Biochemist: The target is a nucleotidyltransferase family protein from Luteipulveratus sp. YIM 133132, possibly just one domain of it: MRPSIALRRHRAEAERVAARHRAVEMRVFGSVAWGEDRPGSDLDLLASFAPDASLFDQVELAQELEDLLGVRVDVVSAAAQGPAPTSSAPPPSRGDRRPC

The starting design is a 71-residue minibinder: SRLMRYMGQLKALAERLAKVKITDPRMRRSAELWLKRFRRFVAAGPRIPMSEYEQLVRDFRKFVERAEAAQ

Co-folded model of the target and the binder:
Amino acid sequence: MRPSIALRRHRAEAERVAARHRAVEMRVFGSVAWGEDRPGSDLDLLASFAPDASLFDQVELAQELEDLLGVRVDVVSAAAQGPAPTSSAPPPSRGDRRPC
Amino acid sequence: SRLMRYMGQLKALAERLAKVKITDPRMRRSAELWLKRFRRFVAAGPRIPMSEYEQLVRDFRKFVERAEAAQ
């Protein structure tokens, strides 16, 4: 299944999972953001975490989303500081312009 | 330098993790995600604030110890 379709079908539960891990915003990037994802593509998420979150929250969030969606997930933190993220600025969300 | 010290600690942790026999698939996937974080820090180098290096050293060490205890 394409990651974009899996995310759309499970969006409400994905948001609840993110909230349990102190993620306050999520946005897609990479192939999903451009509508170019295929079966086997990773779901790349950019998330903002509460200040008291640890890096375990990021790793555990990715794994719980993998369990929910049946696709590989990677979560990157939108660092509040630093000159640039380790990835490009995410493109607009495909189709709806909303956080994940 | 502080960067060199944090990098040395992270490399040592990555080497320790590589020696752990991880049979649990969930823990194996976690290890992959932790190593991916380490590699991102290496690629970004000094662009990442030192407080984030300190956090990675602290939390990655906890994971490595957890994996060693589980083997």
């Amino acid at each position: 299944m394409r990651p974009s379709i899996a995310l759309r079908r499970h969006r409400a539960e994905a948001e609840r999972v993110a909230a349990r891990h102190r993620a306050v915003e999520m946005r897609v990037f990479g192939s999903v953001a451009w509508g170019e994802d295929r079966p086997g593509s990773d779901l790349d998420l950019l998330a903002s975490f509460a200040p008291d979150a640890s890096l375990f929250d990021q790793v555990e969030l990715a794994q719980e989303l993998e369990d929910l969606l049946g696709v590989r997930v990677d979560v990157v933190s939108a660092a509040a500081q630093g000159p640039a993220p380790t990835s490009s600025a995410p493109p607009p969300s495909r189709g709806d312009r909303r956080p994940c | 330098s502080r960067l060199m010290r944090y990098m040395g600690q992270l490399k040592a942790l990555a080497e320790r993790l590589a020696k752990v026999k991880i049979t649990d698939p969930r823990m194996r996937r976690s290890a992959e995600l932790w190593l991916k974080r380490f590699r991102r820090f290496v690629a970004a180098g000094p662009r990442i604030p030192m407080s984030e290096y300190e956090q990675l050293v602290r939390d990655f060490r906890k994971f490595v110890e957890r994996a060693e205890a589980a083997q």

Where do they meet?

Structural biologist: The binder's second and third helices cover a hydrophobic patch formed by target L55, F56 and V59. Beside it, basic binder residues pair with target E66, D67 and D74. All the structures and effects here are computed predictions about the interface, not measurements.

Biochemist: With that design as the baseline, does K to L at position 11, with R to S at position 47, weaken the interaction?

Structural biologist: Yes, the predicted interaction is far weaker. Binder K11, in the first helix, has no steady target contact, and loop residue R47 only grazes target P83. The variant cannot be placed reliably, and those sparse contacts don't explain why.

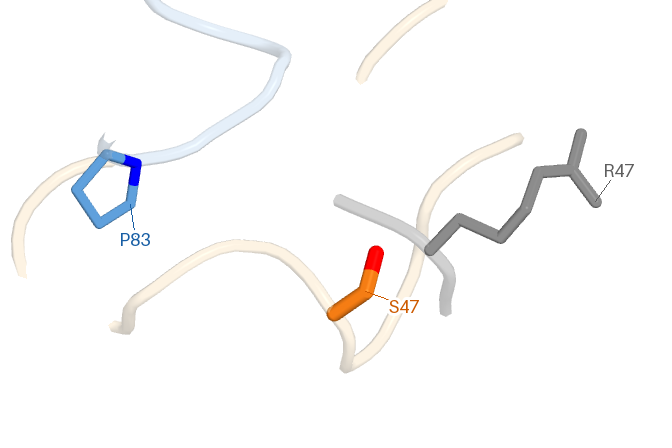
R to S at position 47 near target P83, with the old side chain gray, the new one orange and the target blue. Dashes in these pictures mark polar contacts in a single prediction; only those that persist from model to model count as bonds in the text.

Biochemist: What is the prediction for complex formation with W to A at position 34?

Structural biologist: It is predicted to be strongly disfavoured. Binder W34, on the second helix, rests against target L55, F56 and V59. With alanine no dependable complex emerges, probably because a methyl group cannot cover that patch.

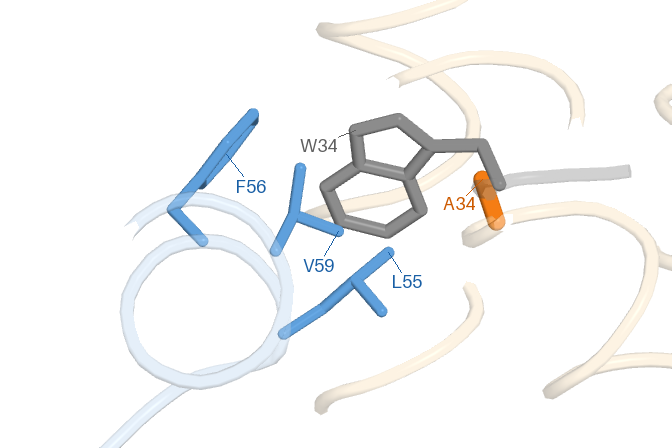
W to A at position 34, with target L55, F56 and V59.

Biochemist: Is binding gained or reduced with W to F at position 34 plus F to M at position 38?

Structural biologist: Gained, by a large predicted margin, and this becomes the baseline. Binder F34 keeps the tryptophan's partners, while position 38 has no steady contact before or after. Elsewhere, binder E52 now meets target A80, and binder Q55 hydrogen-bonds to the backbone of target A53. The smaller ring may let the helices settle better, but neither mutation can be credited alone.

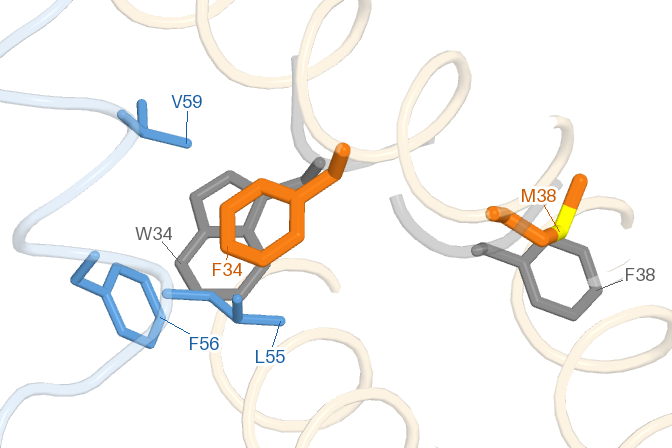
W to F at position 34 and F to M at position 38, with target L55, F56 and V59.

Biochemist: What happens to binding when the binder carries R to A at position 29?

Structural biologist: It is expected to deteriorate sharply. Binder R29, on the second helix, lies against target Q63 and the like-charged R72, forms a salt bridge with E66 and hydrogen-bonds to the V73 backbone. Alanine can supply neither polar link, which may be why the variant finds no convincing placement.

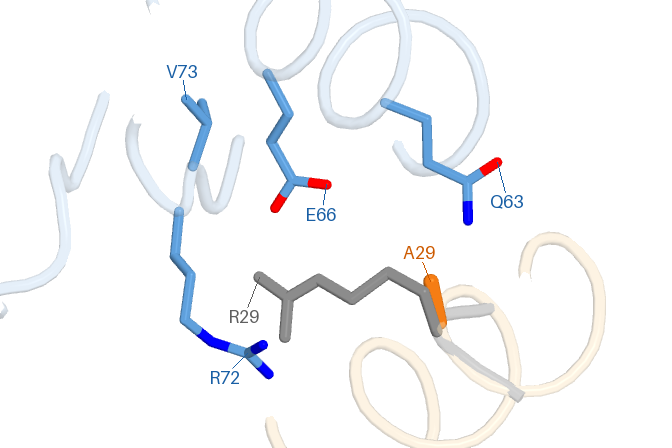
R to A at position 29, laid onto the earlier design's pose, with target Q63, E66, R72 and V73.

Biochemist: Does R to Y at position 26, with E to D at position 32, weaken the interaction?

Structural biologist: Yes, greatly, in the prediction, leaving the arrangement uncertain. On the second helix, binder R26 hydrogen-bonds to target Q63 and pairs with D67, while binder E32 pairs with target R72. Tyrosine lacks the positive charge and aspartate shortens the reach, so either could be responsible.

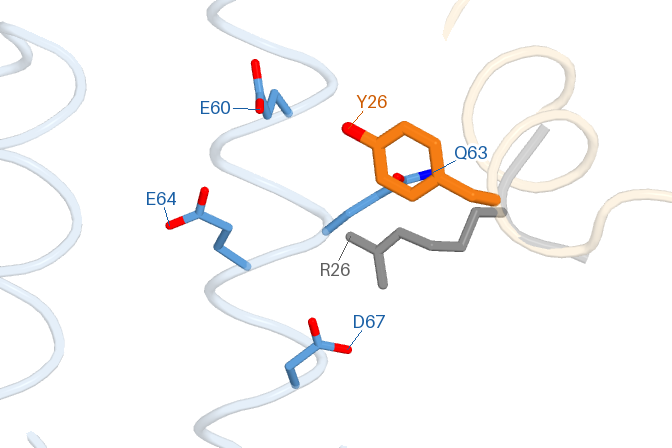
R to Y at position 26, superimposed on the earlier design's pose, with target E60, Q63, E64 and D67.

Biochemist: How should R to Q at position 66 affect complex formation?

Structural biologist: It is predicted to be heavily disfavoured. Binder R66, on the third helix, lies against target F56, and the glutamine variant has no reliable fit. Arginine's long, flat-ended cationic side chain suits an aromatic ring, and a shorter neutral one may be a poor substitute.

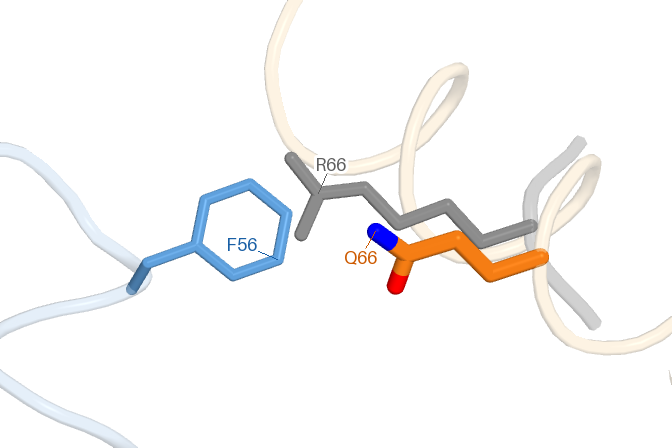
R to Q at position 66, with target F56.

Biochemist: Is binding gained or reduced with F to P at position 34?

Structural biologist: Reduced, drastically, according to the prediction, with no trustworthy complex. Proline removes the ring covering target L55, F56 and V59, and probably distorts the second helix too, since it cannot donate a backbone hydrogen bond.

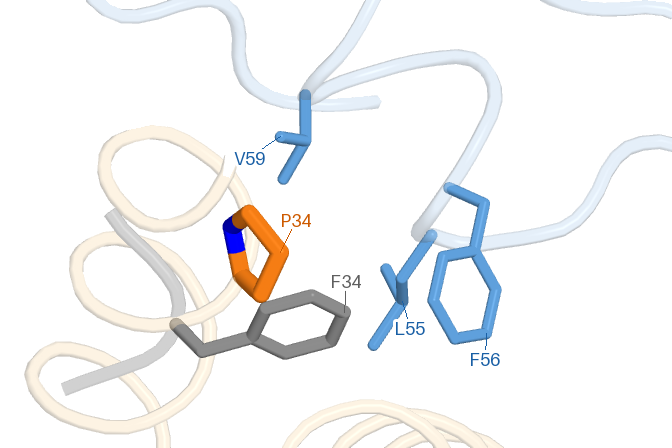
F to P at position 34, laid onto the earlier design's pose, with target L55, F56 and V59.

Biochemist: What happens to binding with L to E at position 56?

Structural biologist: Predicted binding deteriorates severely. Binder L56, on the third helix, touches target L55. The variant's placement is unresolved, but a carboxylate beside that leucine would plausibly lose water without gaining a partner.

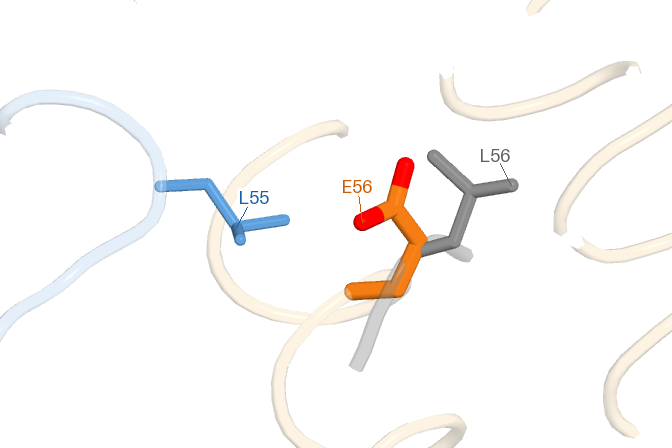
L to E at binder position 56, with target L55.

Biochemist: Does R to M at position 29, with E to Q at position 32, weaken the interaction?

Structural biologist: Yes, the modelled interaction is much weaker, with no clear docking. Both replacements keep some length but lack charge, ruling out the salt bridges to target E66 and R72. Methionine also cannot replace the hydrogen bond to target V73. That fits the alanine result at position 29, though these mutations aren't separated.

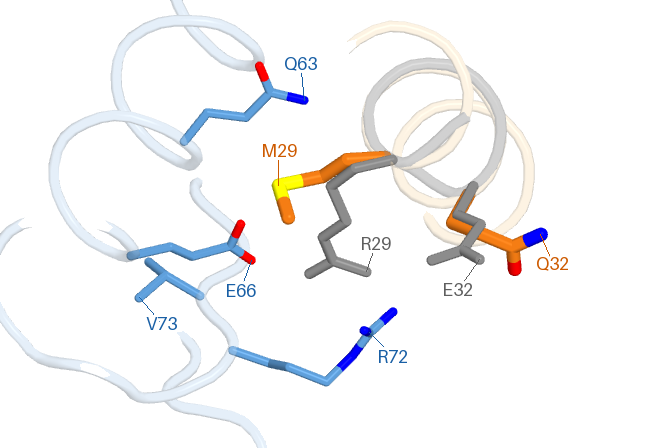
R to M at position 29 and E to Q at position 32, overlaid on the earlier design's pose, with target Q63, E66, R72 and V73.

Biochemist: What is the prediction for complex formation with Q to K at position 55?

Structural biologist: It is predicted to be favoured, and the mutation joins the baseline. Binder Q55, on the third helix, hydrogen-bonds to the backbone of target A53. Lysine bonds to the backbone of target P51 instead and also leans on target L55. Its hydrocarbon stem and charged tip seem suited to this border between a nonpolar patch and a loop.

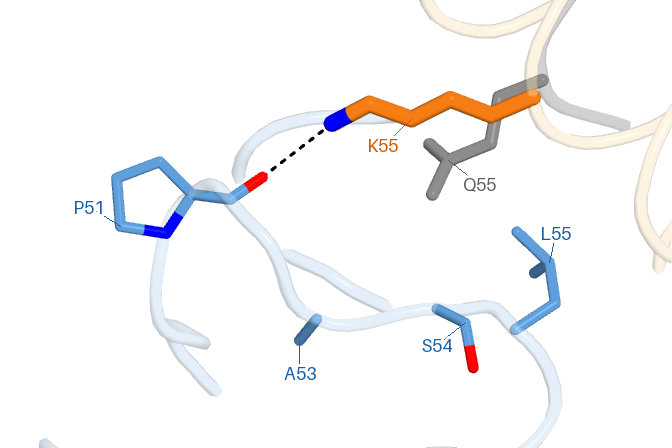
Q to K at binder position 55, with target P51, A53, S54 and L55.

Biochemist: Is binding gained or reduced with L to K at position 33 plus D to W at position 59?

Structural biologist: Predicted binding is greatly reduced, and the binder has no settled position. Binder L33 touches target V59 and D74. Binder D59 sits against target L55 and F56 and hydrogen-bonds to the L55 backbone. Lysine brings charge near a valine, while tryptophan replaces a hydrogen-bond acceptor with bulk. Either could do the damage.

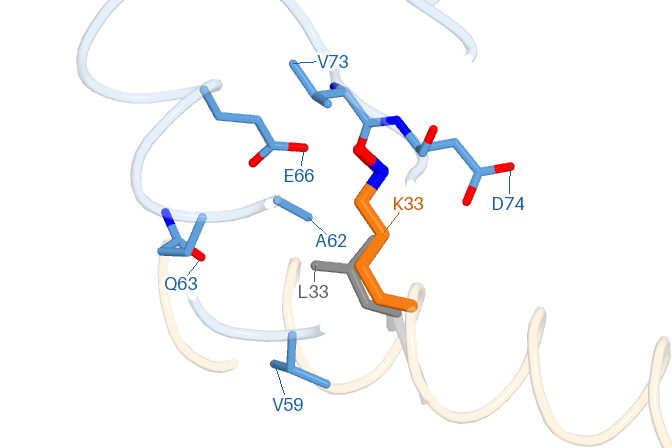
L to K at position 33, with target V59, A62, Q63, E66, V73 and D74.

Biochemist: What happens to binding with R to L at position 40?

Structural biologist: It is expected to deteriorate. Binder R40, on the second helix, forms salt bridges with target D44 and D74 and touches target F29 and V76. Leucine makes no lasting contact, which suggests this acidic spot needs reach and positive charge.

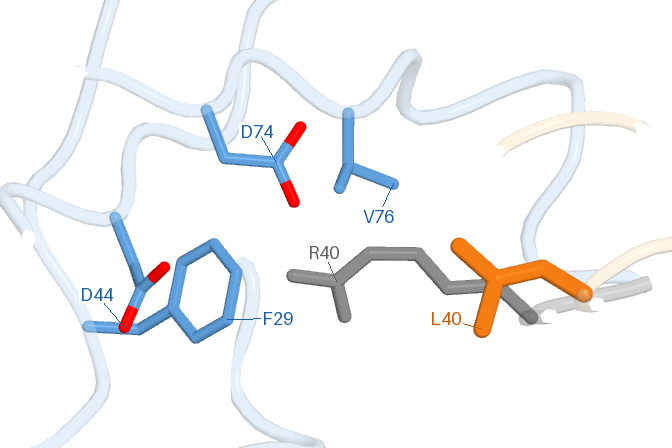
R to L at position 40, with target F29, D44, D74 and V76.

Biochemist: Does K to S at position 55, with R to Q at position 66, weaken the interaction?

Structural biologist: Yes, the computed interaction is far weaker, with no credible arrangement. Serine is probably too short to reach target P51 and L55 as lysine does. However, the mutation at position 66, facing target F56, is already very damaging alone on the earlier baseline, so serine's share is unknown.

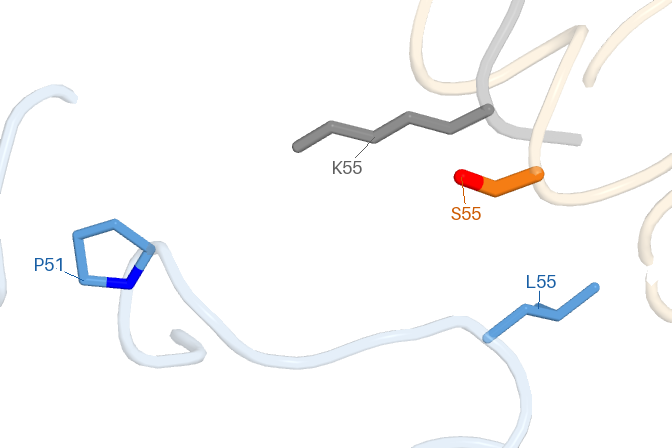
K to S at binder position 55, with target P51 and L55.

Biochemist: How should R to I at position 37 affect complex formation?

Structural biologist: It is predicted to be strongly favoured, making this the baseline. Binder R37, on the second helix, touches target L55 and V76, pairs with D74, and hydrogen-bonds to Q58 and the V75 backbone. Isoleucine simply nestles against target L55 and Q58. Binder E32 also loses its salt bridge to target R72, and binder R29 and L33 stop packing against target E66 and D74, respectively.

Those losses don't explain an improvement. Perhaps a compact nonpolar side chain fits beside target L55 without the cost of burying a charge.

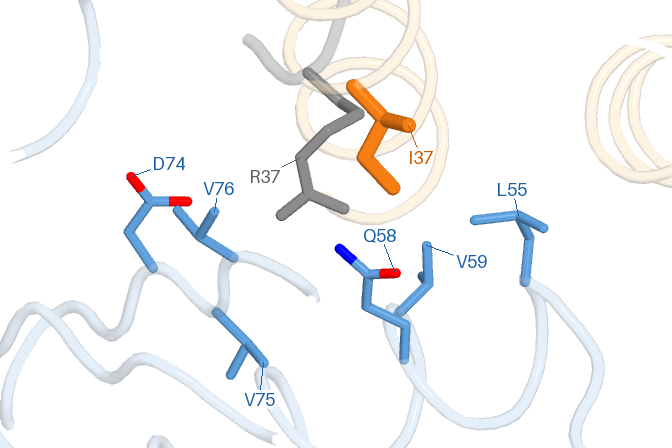
R to I at position 37, with target L55, Q58, V59, D74, V75 and V76.

Biochemist: Is binding gained or reduced with R to S at position 47 alone?

Structural biologist: Neither; predicted binding is about the same, so the baseline stays. Binder R47 now rests on target G82 and P83, whereas serine just brushes G82, so this loop contact seems dispensable. That casts suspicion on the position 11 mutation in the first variant, although the baseline differs.

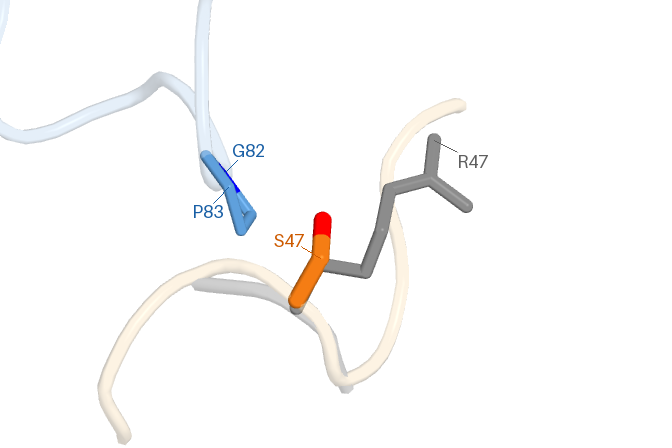
R to S at position 47, with target G82 and P83.

Biochemist: What happens to binding with E to Q at position 52?

Structural biologist: It is expected to stay level, and the mutation isn't kept. Either side chain, on the third helix, touches target A79, so the charge appears unimportant. Binder K55 adds a hydrogen bond to the backbone of target A53, without evident benefit.

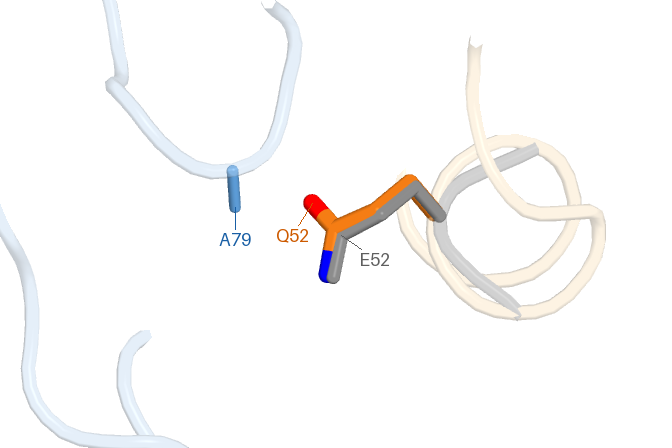
E to Q at position 52, with target A79.

Biochemist: Does A to S at position 43 weaken the interaction?

Structural biologist: No, the modelled interaction is essentially unaffected, and alanine stays. Neither residue at this second-helix position steadily engages the target, so the added hydroxyl presumably has little to act on.

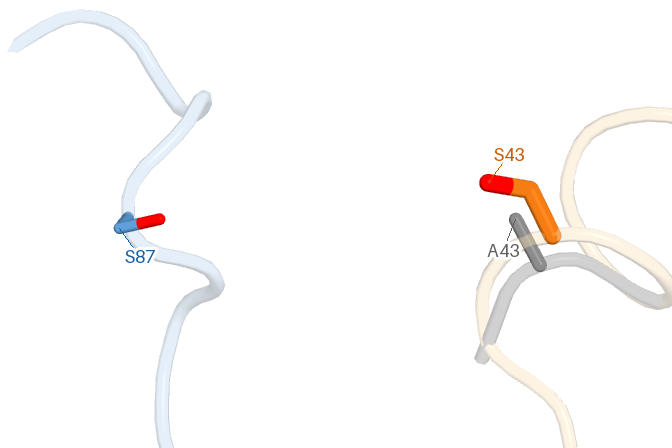
A to S at position 43, with target S87.

Biochemist: What is the prediction for complex formation with K to T at position 62?

Structural biologist: It is predicted to be about unchanged, so the baseline holds. On the third helix, threonine meets target F56 as lysine does, suggesting that this contact needs no charge. The hydrogen bond from binder K55 to the target A53 backbone appears here too.

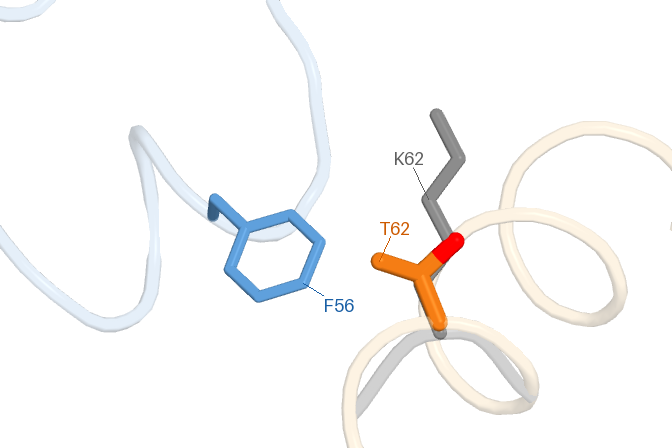
K to T at position 62, with target F56.

Biochemist: Is binding gained or reduced with K to R at position 62?

Structural biologist: Neither, in the prediction, and lysine stays. Arginine also lies against target F56. Binder position 62 therefore looks more tolerant than position 66, although they touch the same residue.

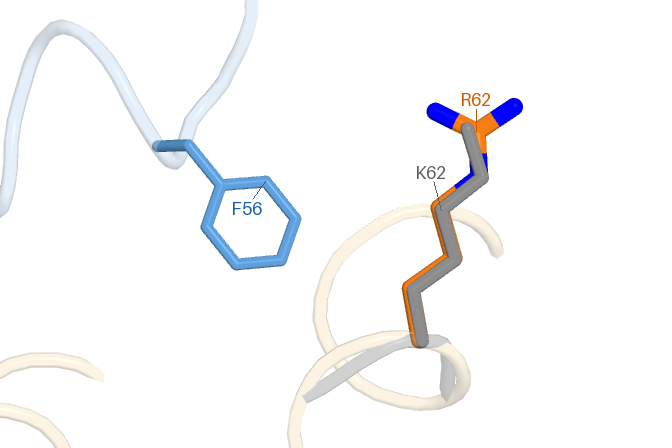
K to R at position 62, with target F56.

Biochemist: Which design is best overall?

Structural biologist: The one combining W to F at position 34, R to I at position 37, F to M at position 38 and Q to K at position 55: SRLMRYMGQLKALAERLAKVKITDPRMRRSAELFLKIMRRFVAAGPRIPMSEYEKLVRDFRKFVERAEAAQ

It is predicted to bind far better than the starting design, with a confidently modelled interface.

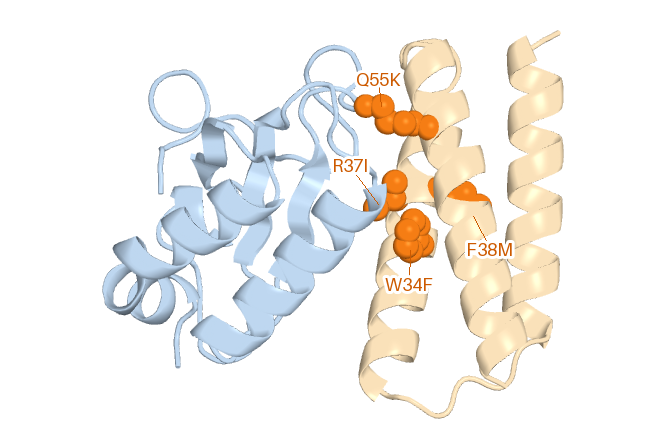
The whole final complex, with the target pale blue, the binder pale orange and side chains that differ from the start as orange spheres.

Biochemist: So what does this target want from a binder?

Structural biologist: The predictions favour nonpolar cover for target L55, F56 and V59: an aromatic ring at binder position 34 and isoleucine at 37, alongside binder L33 and F63. Phenylalanine at 34 has support only together with methionine at 38. Around that patch, they favour lysine at 55 and arginine at 66, with binder D59 bonding to the target backbone.

For the acidic flank, they favour arginine at binder positions 29 and 40, facing target E66 and D74. Arginine at 26, facing target D67, may matter too, but like positions 33 and 59 it changes only in a paired mutation. Binder positions 43, 47, 52 and 62 tolerate the replacements tried.

The predictions argue against alanine or proline at 34, glutamate at 56, and shorter neutral residues at 29, 40 or 66. Yet position 37 suggests that a salt bridge can be worth trading for a nonpolar fit at the edge of the hydrophobic patch.